The target is holo-[acyl-carrier-protein] synthase from Actinomycetota: MVGVGVDVVDPVRFEQVLARRPALEERVFTPAERELAVGAQRLSRLSTRFAAKEAAWKALGVGMGAVGLRDVEVVGGGDEAPSLSLHGRAAALASRSGVRRWHLSLTHTERTAIAFVVAEGAPGASSPTADRPSGPHPVRLDDPLD

The starting binder is a 75-residue minibinder: SEERRKLRKYAAKIYKKMKKYLAKLVKSDDASEKQKLLKKLTELMKRIMEAAEGDPELEEEVQRKMNKIVKEFAQ

Predicted structure:
């Protein structure tokens, strides 16, 4: 196993951020993700997908912004299990880290969107992964204060 | 506060279950089993976040603890 990540997003706060930053939705979400996020489920789908992108970065041991968030795409949803598809520089980074497969689980309440992500490596071969903690983005902006 | 003490006691039981499922997740070689374990983990996290809802200090505390637990198993 290459890594595991979890992220929690407040959908109400997330909606306020999107409202203040109209271009942000297009920067973060692919057209396919936006097409899926319609109607009564729009906010929960955007929030869980955002949490999934954040959780994927945590699973790789890098900070958000190392590559574009659109390059970490959540595919599917509804009755089918959602999955992750990485593109561009995100895919290259995951490959260099030894990732061969992704596993994803999403859930939400009215006030909480949760994503849990596993980055799985190739069986049989030991890969050196000691370099990950020294990446250029040690921490994400989640504003945690005691 | 009595409410926070009761929640923290409940949360400790959830954290213990999370650690057990994470240990199984790390050992698993079966994609279907991994998916089932992930669903159990997200459900546990949902339950504790629901219990902490309405108390911003507890919500933040629970999030920090969950992140710490997951990070310990990711190493």
């Amino acid at each position: 196993m290459v890594g595991v990540g979890v992220d929690v997003v407040d959908p109400v706060r997330f909606e306020q951020v999107l409202a203040r930053r109209p271009a942000l939705e297009e920067r973060v979400f692919t057209p396919a993700e936006r097409e899926l996020a319609v109607g009564a489920q729009r906010l929960s789908r955007l929030s869980t997908r955002f949490a999934a992108k954040e959780a994927a970065w945590k699973a790789l041991g890098v900070g958000m912004g190392a590559v574009g968030l659109r390059d970490v795409e959540v595919v599917g949803g509804g009755d089918e299990a959602p999955s992750l598809s990485l593109h561009g520089r995100a895919a290259a980074l995951a490959s260099r880290s030894g990732v061969r497969r992704w596993h994803l689980s999403l859930t939400h309440t009215e006030r909480t969107a949760i994503a849990f992500v596993v980055a799985e490596g190739a069986p049989g071969a030991s890969s050196p992964t000691a370099d990950r903690p020294s990446g250029p983005h040690p921490v994400r902006l989640d504003d945690p204060l005691d | 506060s009595e409410e926070r003490r009761k929640l923290r006691k409940y949360a400790a039981k959830i954290y213990k279950k999370m650690k057990k499922y994470l240990a199984k997740l790390v050992k698993s070689d079966d994609a279907s089993e991994k998916q089932k374990l992930l669903k159990k983990l997200t459900e546990l996290m949902k339950r504790i976040m629901e219990a902490a809802e309405g108390d911003p200090e507890l919500e933040e505390e629970v999030q920090r603890k969950m992140n710490k637990i997951v990070k310990e198993f990711a190493q």

The site is mostly the face of a β-sheet. The target's Val4, Val6, Val8, Ile114, Phe116 and Val118 form a hydrophobic patch, bordered by a more polar strand carrying His103, Ser105 and Thr107. The binder lays its second helix along this face, with its first and third helices also making contact. Every structure and outcome here is computed, and nothing has been measured. Each design adds mutations to the best one so far, the incumbent.

Leu38Lys/Ala74Val is predicted to be strongly unfavorable. In helix 2, Leu38 rests against the target's His103, Leu104, Phe116 and Val118. Lysine hydrogen-bonds to the Leu104 backbone but gives up Val118, while Val74, in the binder's tail, only grazes the target, as alanine does. A charge in a largely hydrophobic spot is the likely cost, though the mutations are not separated.

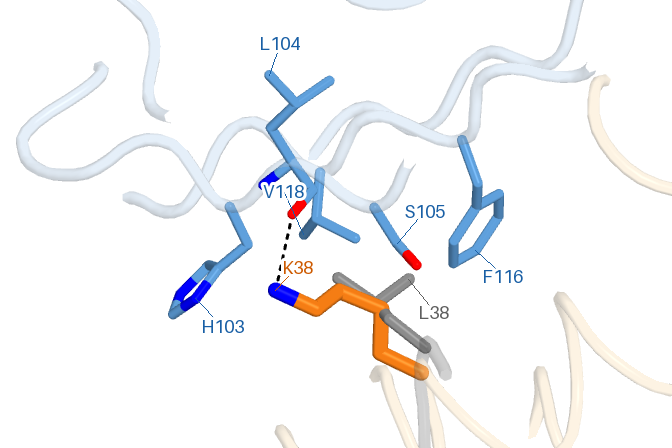
Leu38Lys, with the old side chain gray, the new one orange, and target residues including His103, Leu104 and Phe116 blue. Only one of the repeated predictions is pictured each time, with dashes for its possible hydrogen bonds; only those that persist from model to model count as bonds in the text.

Judged against the incumbent, Ala31Ser confers no real change in predicted binding. Alanine, early in helix 2, only brushes the target's Arg101 and His103. Serine hydrogen-bonds to Arg101, but at the rim such a bond may do little more than replace one to water.

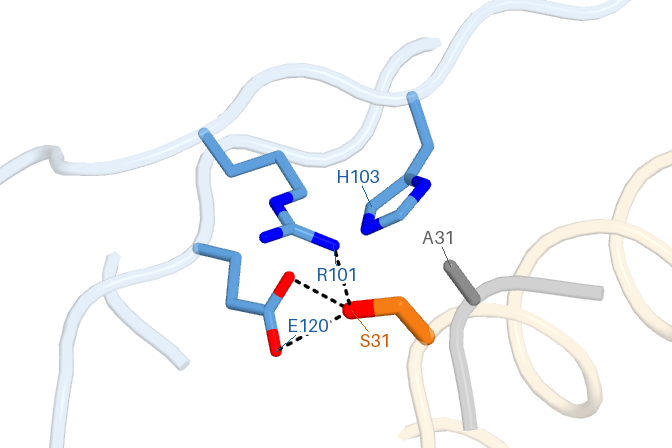
Ala31Ser beside the target's Arg101, His103 and Glu120.

Introducing Glu43Lys keeps the modelled affinity about the same. Neither side chain at this helix 2 position holds a lasting contact with the target, which is presumably why the charge can be reversed.

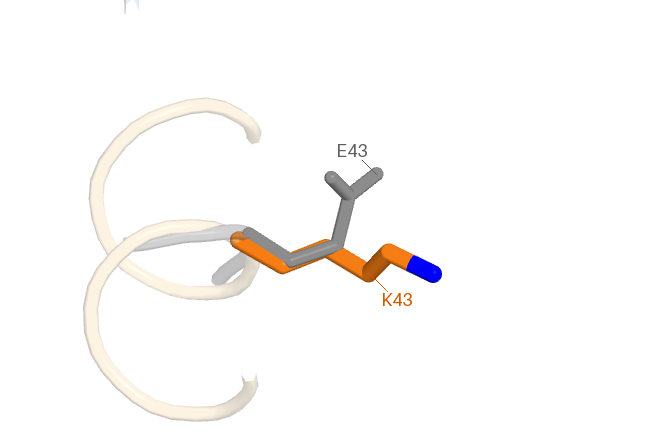
Glu43Lys, with no target residue close enough to draw.

Gln63Asn/Val70Ile is flagged for a predicted loss of affinity. Both helix 3 positions keep their target partners: Val8 for residue 63, and Val4, Val6 and Phe116 for residue 70. The contacts explain neither the loss nor which mutation causes it.

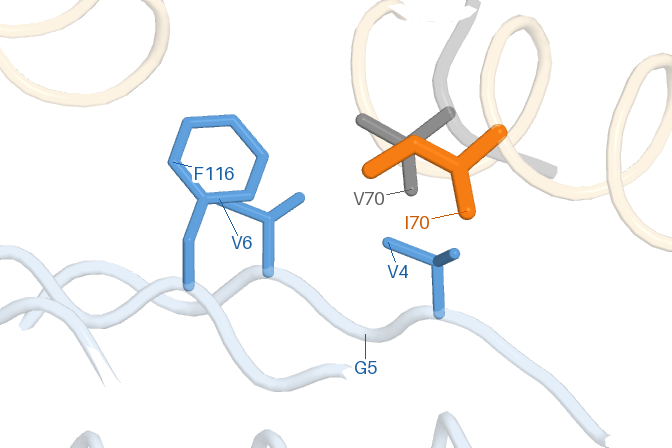
Val70Ile against the target's Val4, Val6 and Phe116.

Were the binder to take on Met45Arg/Glu60Val, the expected result would be a large loss of binding. Met45 in helix 2 lies on the target's Val6, Ile114 and Phe116, whereas Glu60 in helix 3 has no regular partner there. The mutant cannot be placed reliably. I suspect the arginine's charge on the hydrophobic patch, but cannot exclude the valine.

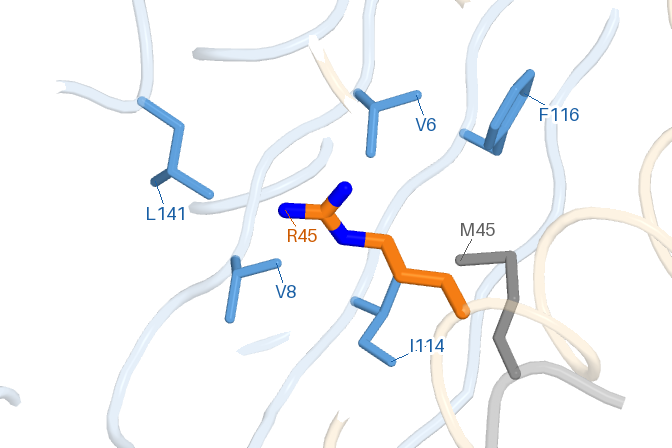
Met45Arg with the target's Val6, Val8, Ile114 and Phe116.

The model suggests that Met45Phe leaves affinity higher than before. The ring keeps methionine's contacts with the target's Val6, Ile114 and Phe116 and also reaches Val8. A broader, stiffer nonpolar group probably fills this patch better, even though the binder's Leu22 and Val26 lose contacts. This design becomes the incumbent.

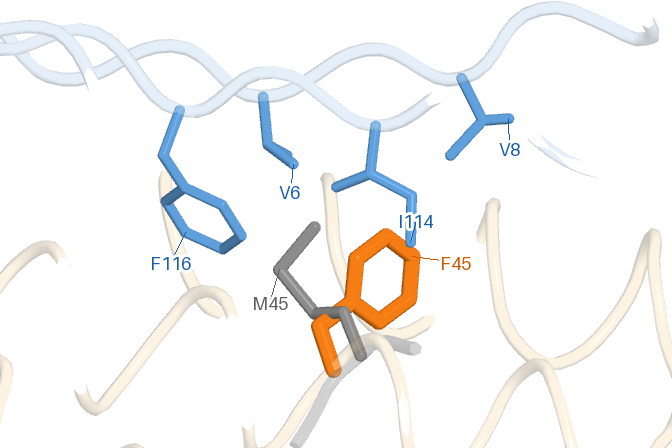
Met45Phe among the target's Val6, Val8, Ile114 and Phe116.

On that background, Thr42Ala/Glu53Gln is computed to be unfavorable. Thr42 in helix 2 hydrogen-bonds to the target's Ser105 and leans on Thr107, both of which alanine scarcely reaches. In the following binder loop, Gln53 stays against the target's Arg111 and removes a like charge near Glu110, but loses a hydrogen bond to Thr109. Either mutation could contribute.

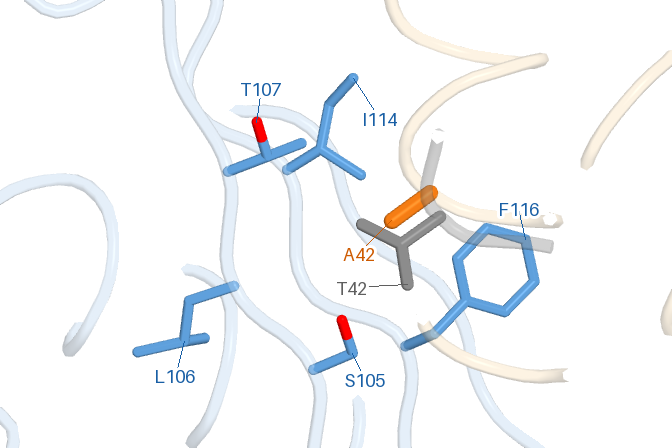
Thr42Ala facing the target's Ser105, Thr107 and Phe116.

Relative to the incumbent, Ala31Gln/Leu38Trp confers greatly diminished predicted binding. In the incumbent, Ala31 touches the target's Arg101 and Leu38 nestles among His103, Leu104, Ser105, Phe116 and Val118. The mutant has no trustworthy binding orientation. Tryptophan may be too bulky for that space, although the glutamine could share the blame.

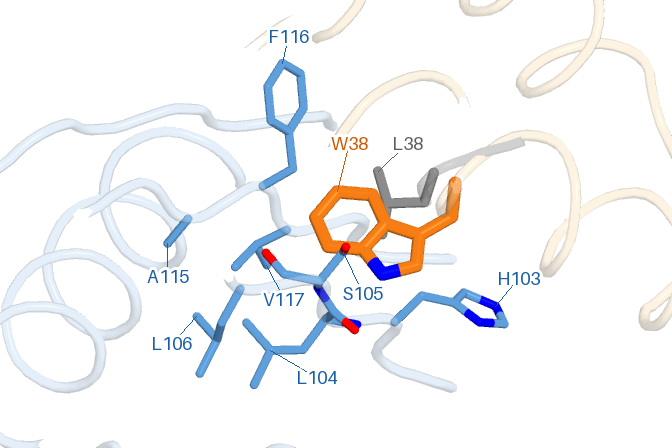
Leu38Trp laid onto the earlier design's pose, near the target's His103, Ser105 and Phe116.

Introducing Thr42Ala alone lowers the predicted affinity. Again the hydrogen bond to the target's Ser105 goes, along with close packing against Ser105 and Thr107. This mutation is therefore enough to cause a loss without Glu53Gln. Threonine's hydroxyl and methyl seem well matched to these small polar partners.

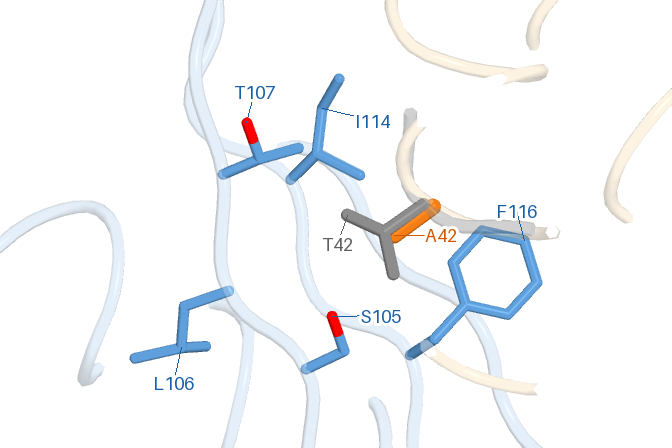
Thr42Ala opposite the target's Ser105, Leu106 and Thr107.

Val70Tyr is flagged for a large drop in computed affinity. Valine meets the target's Val4, Val6 and Phe116, and tyrosine retains only the valines. The binder's Phe45 and Met66 also come away from the target's Val6, suggesting that the large ring disturbs the packing around it.

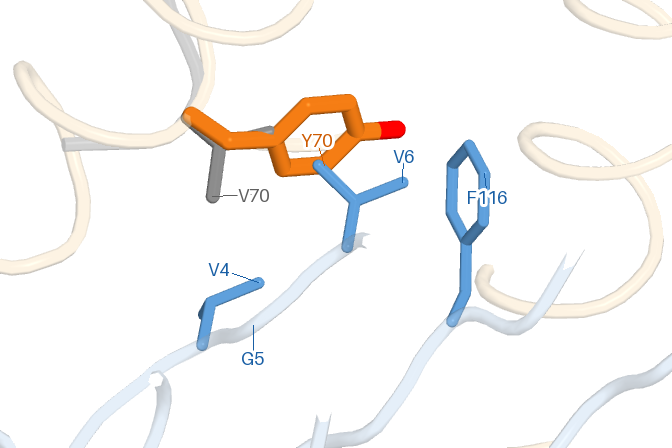
Val70Tyr over the target's Val4, Gly5, Val6 and Phe116.

Were the binder to take on Gln63Tyr, predicted binding would be essentially unchanged. Tyrosine preserves glutamine's contact with the target's Val8 and adds hydrogen bonds to Asp7 and Lys58, while the binder's Lys46 leaves the target's Thr109. The new bonds may only repay the cost of displacing water. The Met45Phe design remains the incumbent.

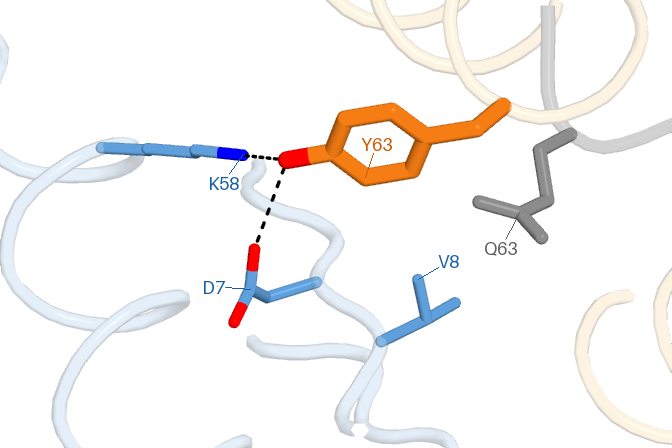
Gln63Tyr with the target's Asp7, Val8 and Lys58.

The model puts affinity far lower than before with Ala31Thr/Thr42His. The original residues contact the target's Arg101 and its Ser105 and Thr107, respectively, and no dependable complex emerges to show what replaces those contacts. Histidine may not fit where threonine sits close to the sheet, but its effect is not isolated.

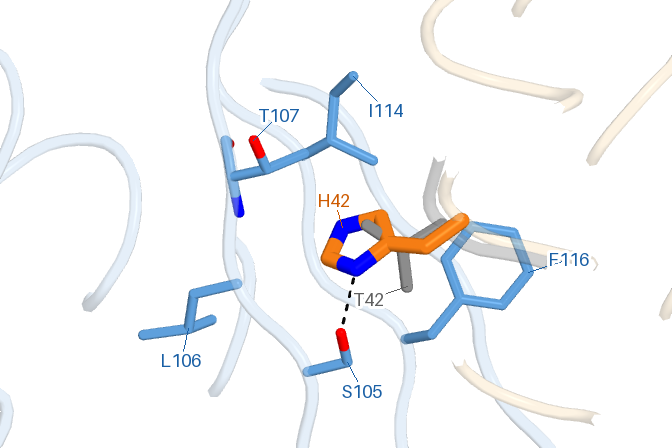
Thr42His near the target's Ser105, Thr107, Ile114 and Phe116.

Met49His comes out strongly unfavorable in the prediction. This helix 2 methionine covers the target's Thr112 and Ile114. Histidine keeps Thr112 but trades Ile114 for Val8, and the binder's Met66 loses the target's Phe116. A rigid polar ring is probably a poor substitute for a flexible nonpolar chain here.

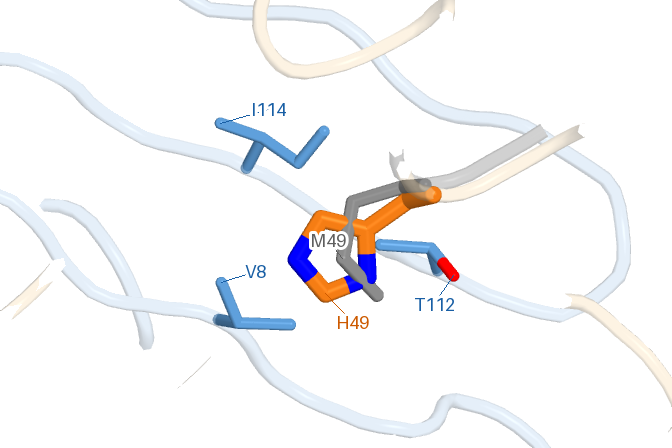
Met49His beside the target's Val8, Thr112 and Ile114.

Judged against the incumbent, Gln63Tyr/Ala74Gln confers improved predicted binding. Tyr63 again hydrogen-bonds to the target's Asp7 and Lys58. Where Ala74 simply rests on the target's Gly3 and Val4, glutamine hydrogen-bonds to the Val4 backbone, and the binder's neighboring Gln75 forms a main-chain hydrogen bond with the target's Val2. Since Gln63Tyr alone is neutral, the gain points to Ala74Gln fastening the tail to this strand, possibly with help from the tyrosine. Both mutations join Met45Phe in the new incumbent.

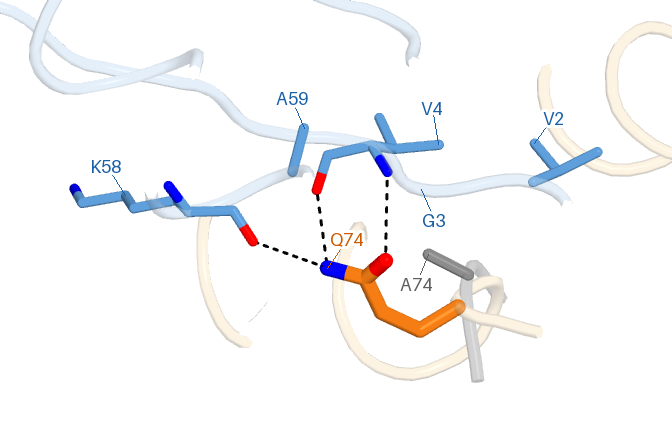
Ala74Gln along the target's Val2, Gly3 and Val4, with Lys58 and Ala59.

Introducing Ala31Ser/Lys34Ile lowers the modelled affinity. Ser31 stays on the target's Arg101 and hydrogen-bonds to Glu120. Ile34, a turn along helix 2, keeps lysine's contacts with the target's His103 and Glu120 and adds Met1 and Val118. However, the binder's Gln75 loses its backbone bond. That, or removing a positive charge beside the target's Glu120, may outweigh the extra packing.

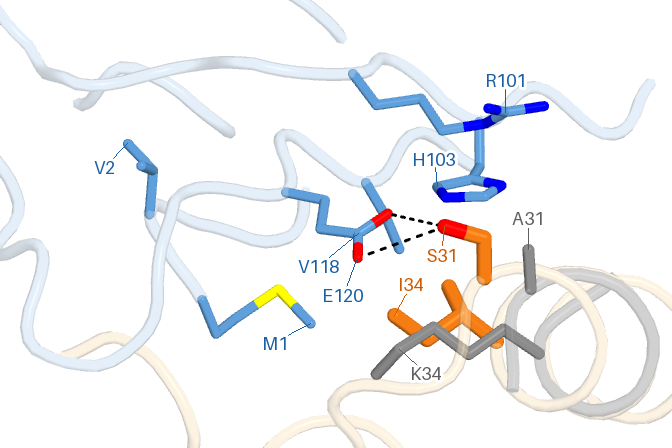
Lys34Ile and Ala31Ser with the target's Met1, Arg101, His103, Val118 and Glu120.

Leu38Glu/Lys46Thr is flagged for a severe loss of predicted affinity. The binder now sits differently. Glu38 lies by the target's Val6, Asp7 and Val8 and forms a salt bridge with Lys58, away from leucine's usual niche. Binder residue 46, also in helix 2, abandons the target's Thr107 and His108 and merely skims Val4. The original arrangement plausibly cannot accommodate a buried carboxylate, though both mutations may matter.

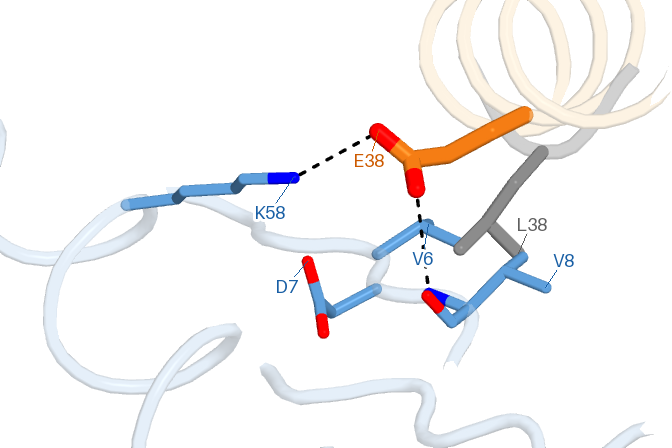
Leu38Glu, with the old binder laid onto the new pose, by the target's Val6, Asp7, Val8 and Lys58.

Were the binder to take on Lys46Ile, the expected result would be weaker binding. Lysine runs along the target's Thr107 and hydrogen-bonds to the His108 backbone. Isoleucine touches more of the target, including Thr109, Thr112 and Ile114, but cannot make that bond, and the binder's Thr42 slips off Thr107. The polar contact and undisturbed neighbors may be worth more than added hydrophobic surface.

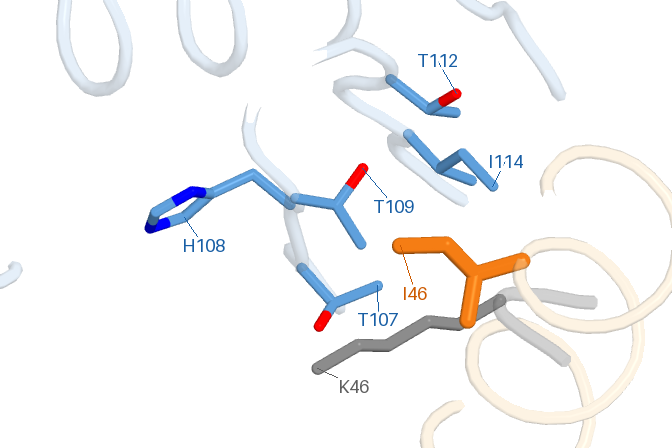
Lys46Ile against the target's Thr107, His108, Thr109, Thr112 and Ile114.

The model suggests that Leu38Val/Glu43Leu leaves affinity about where it was. Of leucine's target partners, Val38 keeps only Val118, while binder residue 43 goes from a glancing contact to none that lasts. The binder's Leu25 and Val26 pick up the target's Met1, and its Gln35 bonds to the target's His103, perhaps compensating. A smaller aliphatic residue appears tolerable at binder position 38, but the incumbent stays.

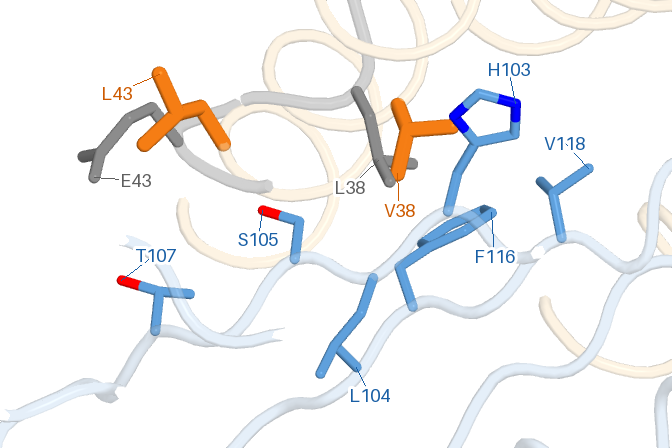
Leu38Val and Glu43Leu with the target's His103, Thr107, Phe116 and Val118.

Tyr63Lys/Gln75Glu is predicted to be unfavorable. Lys63 still touches the target's Val8 but lacks tyrosine's hydrogen bonds to Asp7 and Lys58, and Glu75 no longer pairs with the backbone of the target's Val2. Both positions give up polar contacts, so the loss cannot be assigned to either one.

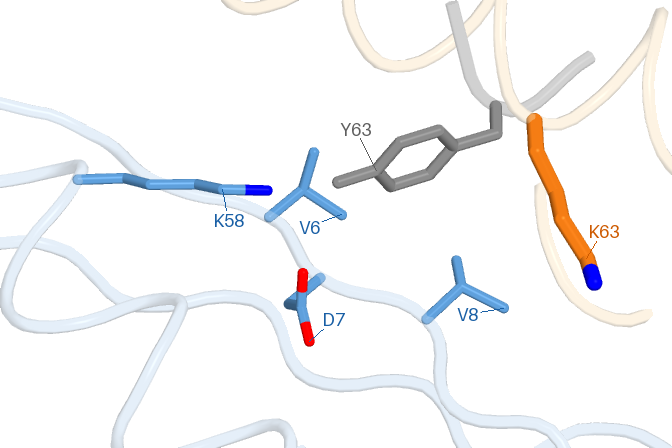
Tyr63Lys near the target's Val6, Asp7, Val8 and Lys58.

The best design overall carries Met45Phe/Gln63Tyr/Ala74Gln. It is predicted to bind far better than the starting binder, with a confidently modelled interface.

Its sequence is: SEERRKLRKYAAKIYKKMKKYLAKLVKSDDASEKQKLLKKLTELFKRIMEAAEGDPELEEEVYRKMNKIVKEFQQ

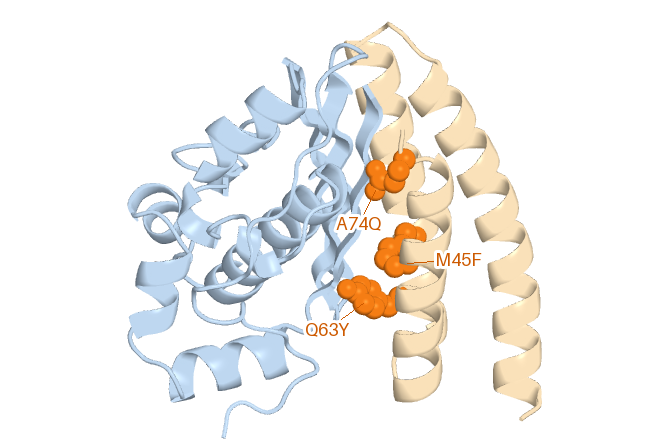
The final complex, with the target pale blue, the binder pale orange, and the side chains that differ from the start as orange spheres.

The predictions favor a binder that covers the target's hydrophobic patch with nonpolar side chains of matching size. On the binder, that means phenylalanine at 45, methionine at 49, a compact valine at 70, and leucine at 38, where valine also seems acceptable. Around this core they favor well-placed polar groups: Thr42 bonded to the target's Ser105, Lys46 reaching the backbone of the target's His108, and Gln74 and Gln75 holding the tail along the target's first strand. The binder's Tyr63 and Lys34 are reasonable to keep, though the case for each rests on paired mutations. Binder position 43 is permissive, and position 31 accepts serine.

The clearest things to avoid in the binder are histidine at 49, tyrosine at 70, alanine at 42 and isoleucine at 46. Paired mutations also argue against charge at 38 or 45 and bulky rings at 38 or 42. Extra contacts do not by themselves improve predicted binding, and seem most useful when they leave the core packing and the hydrogen bonds around it intact.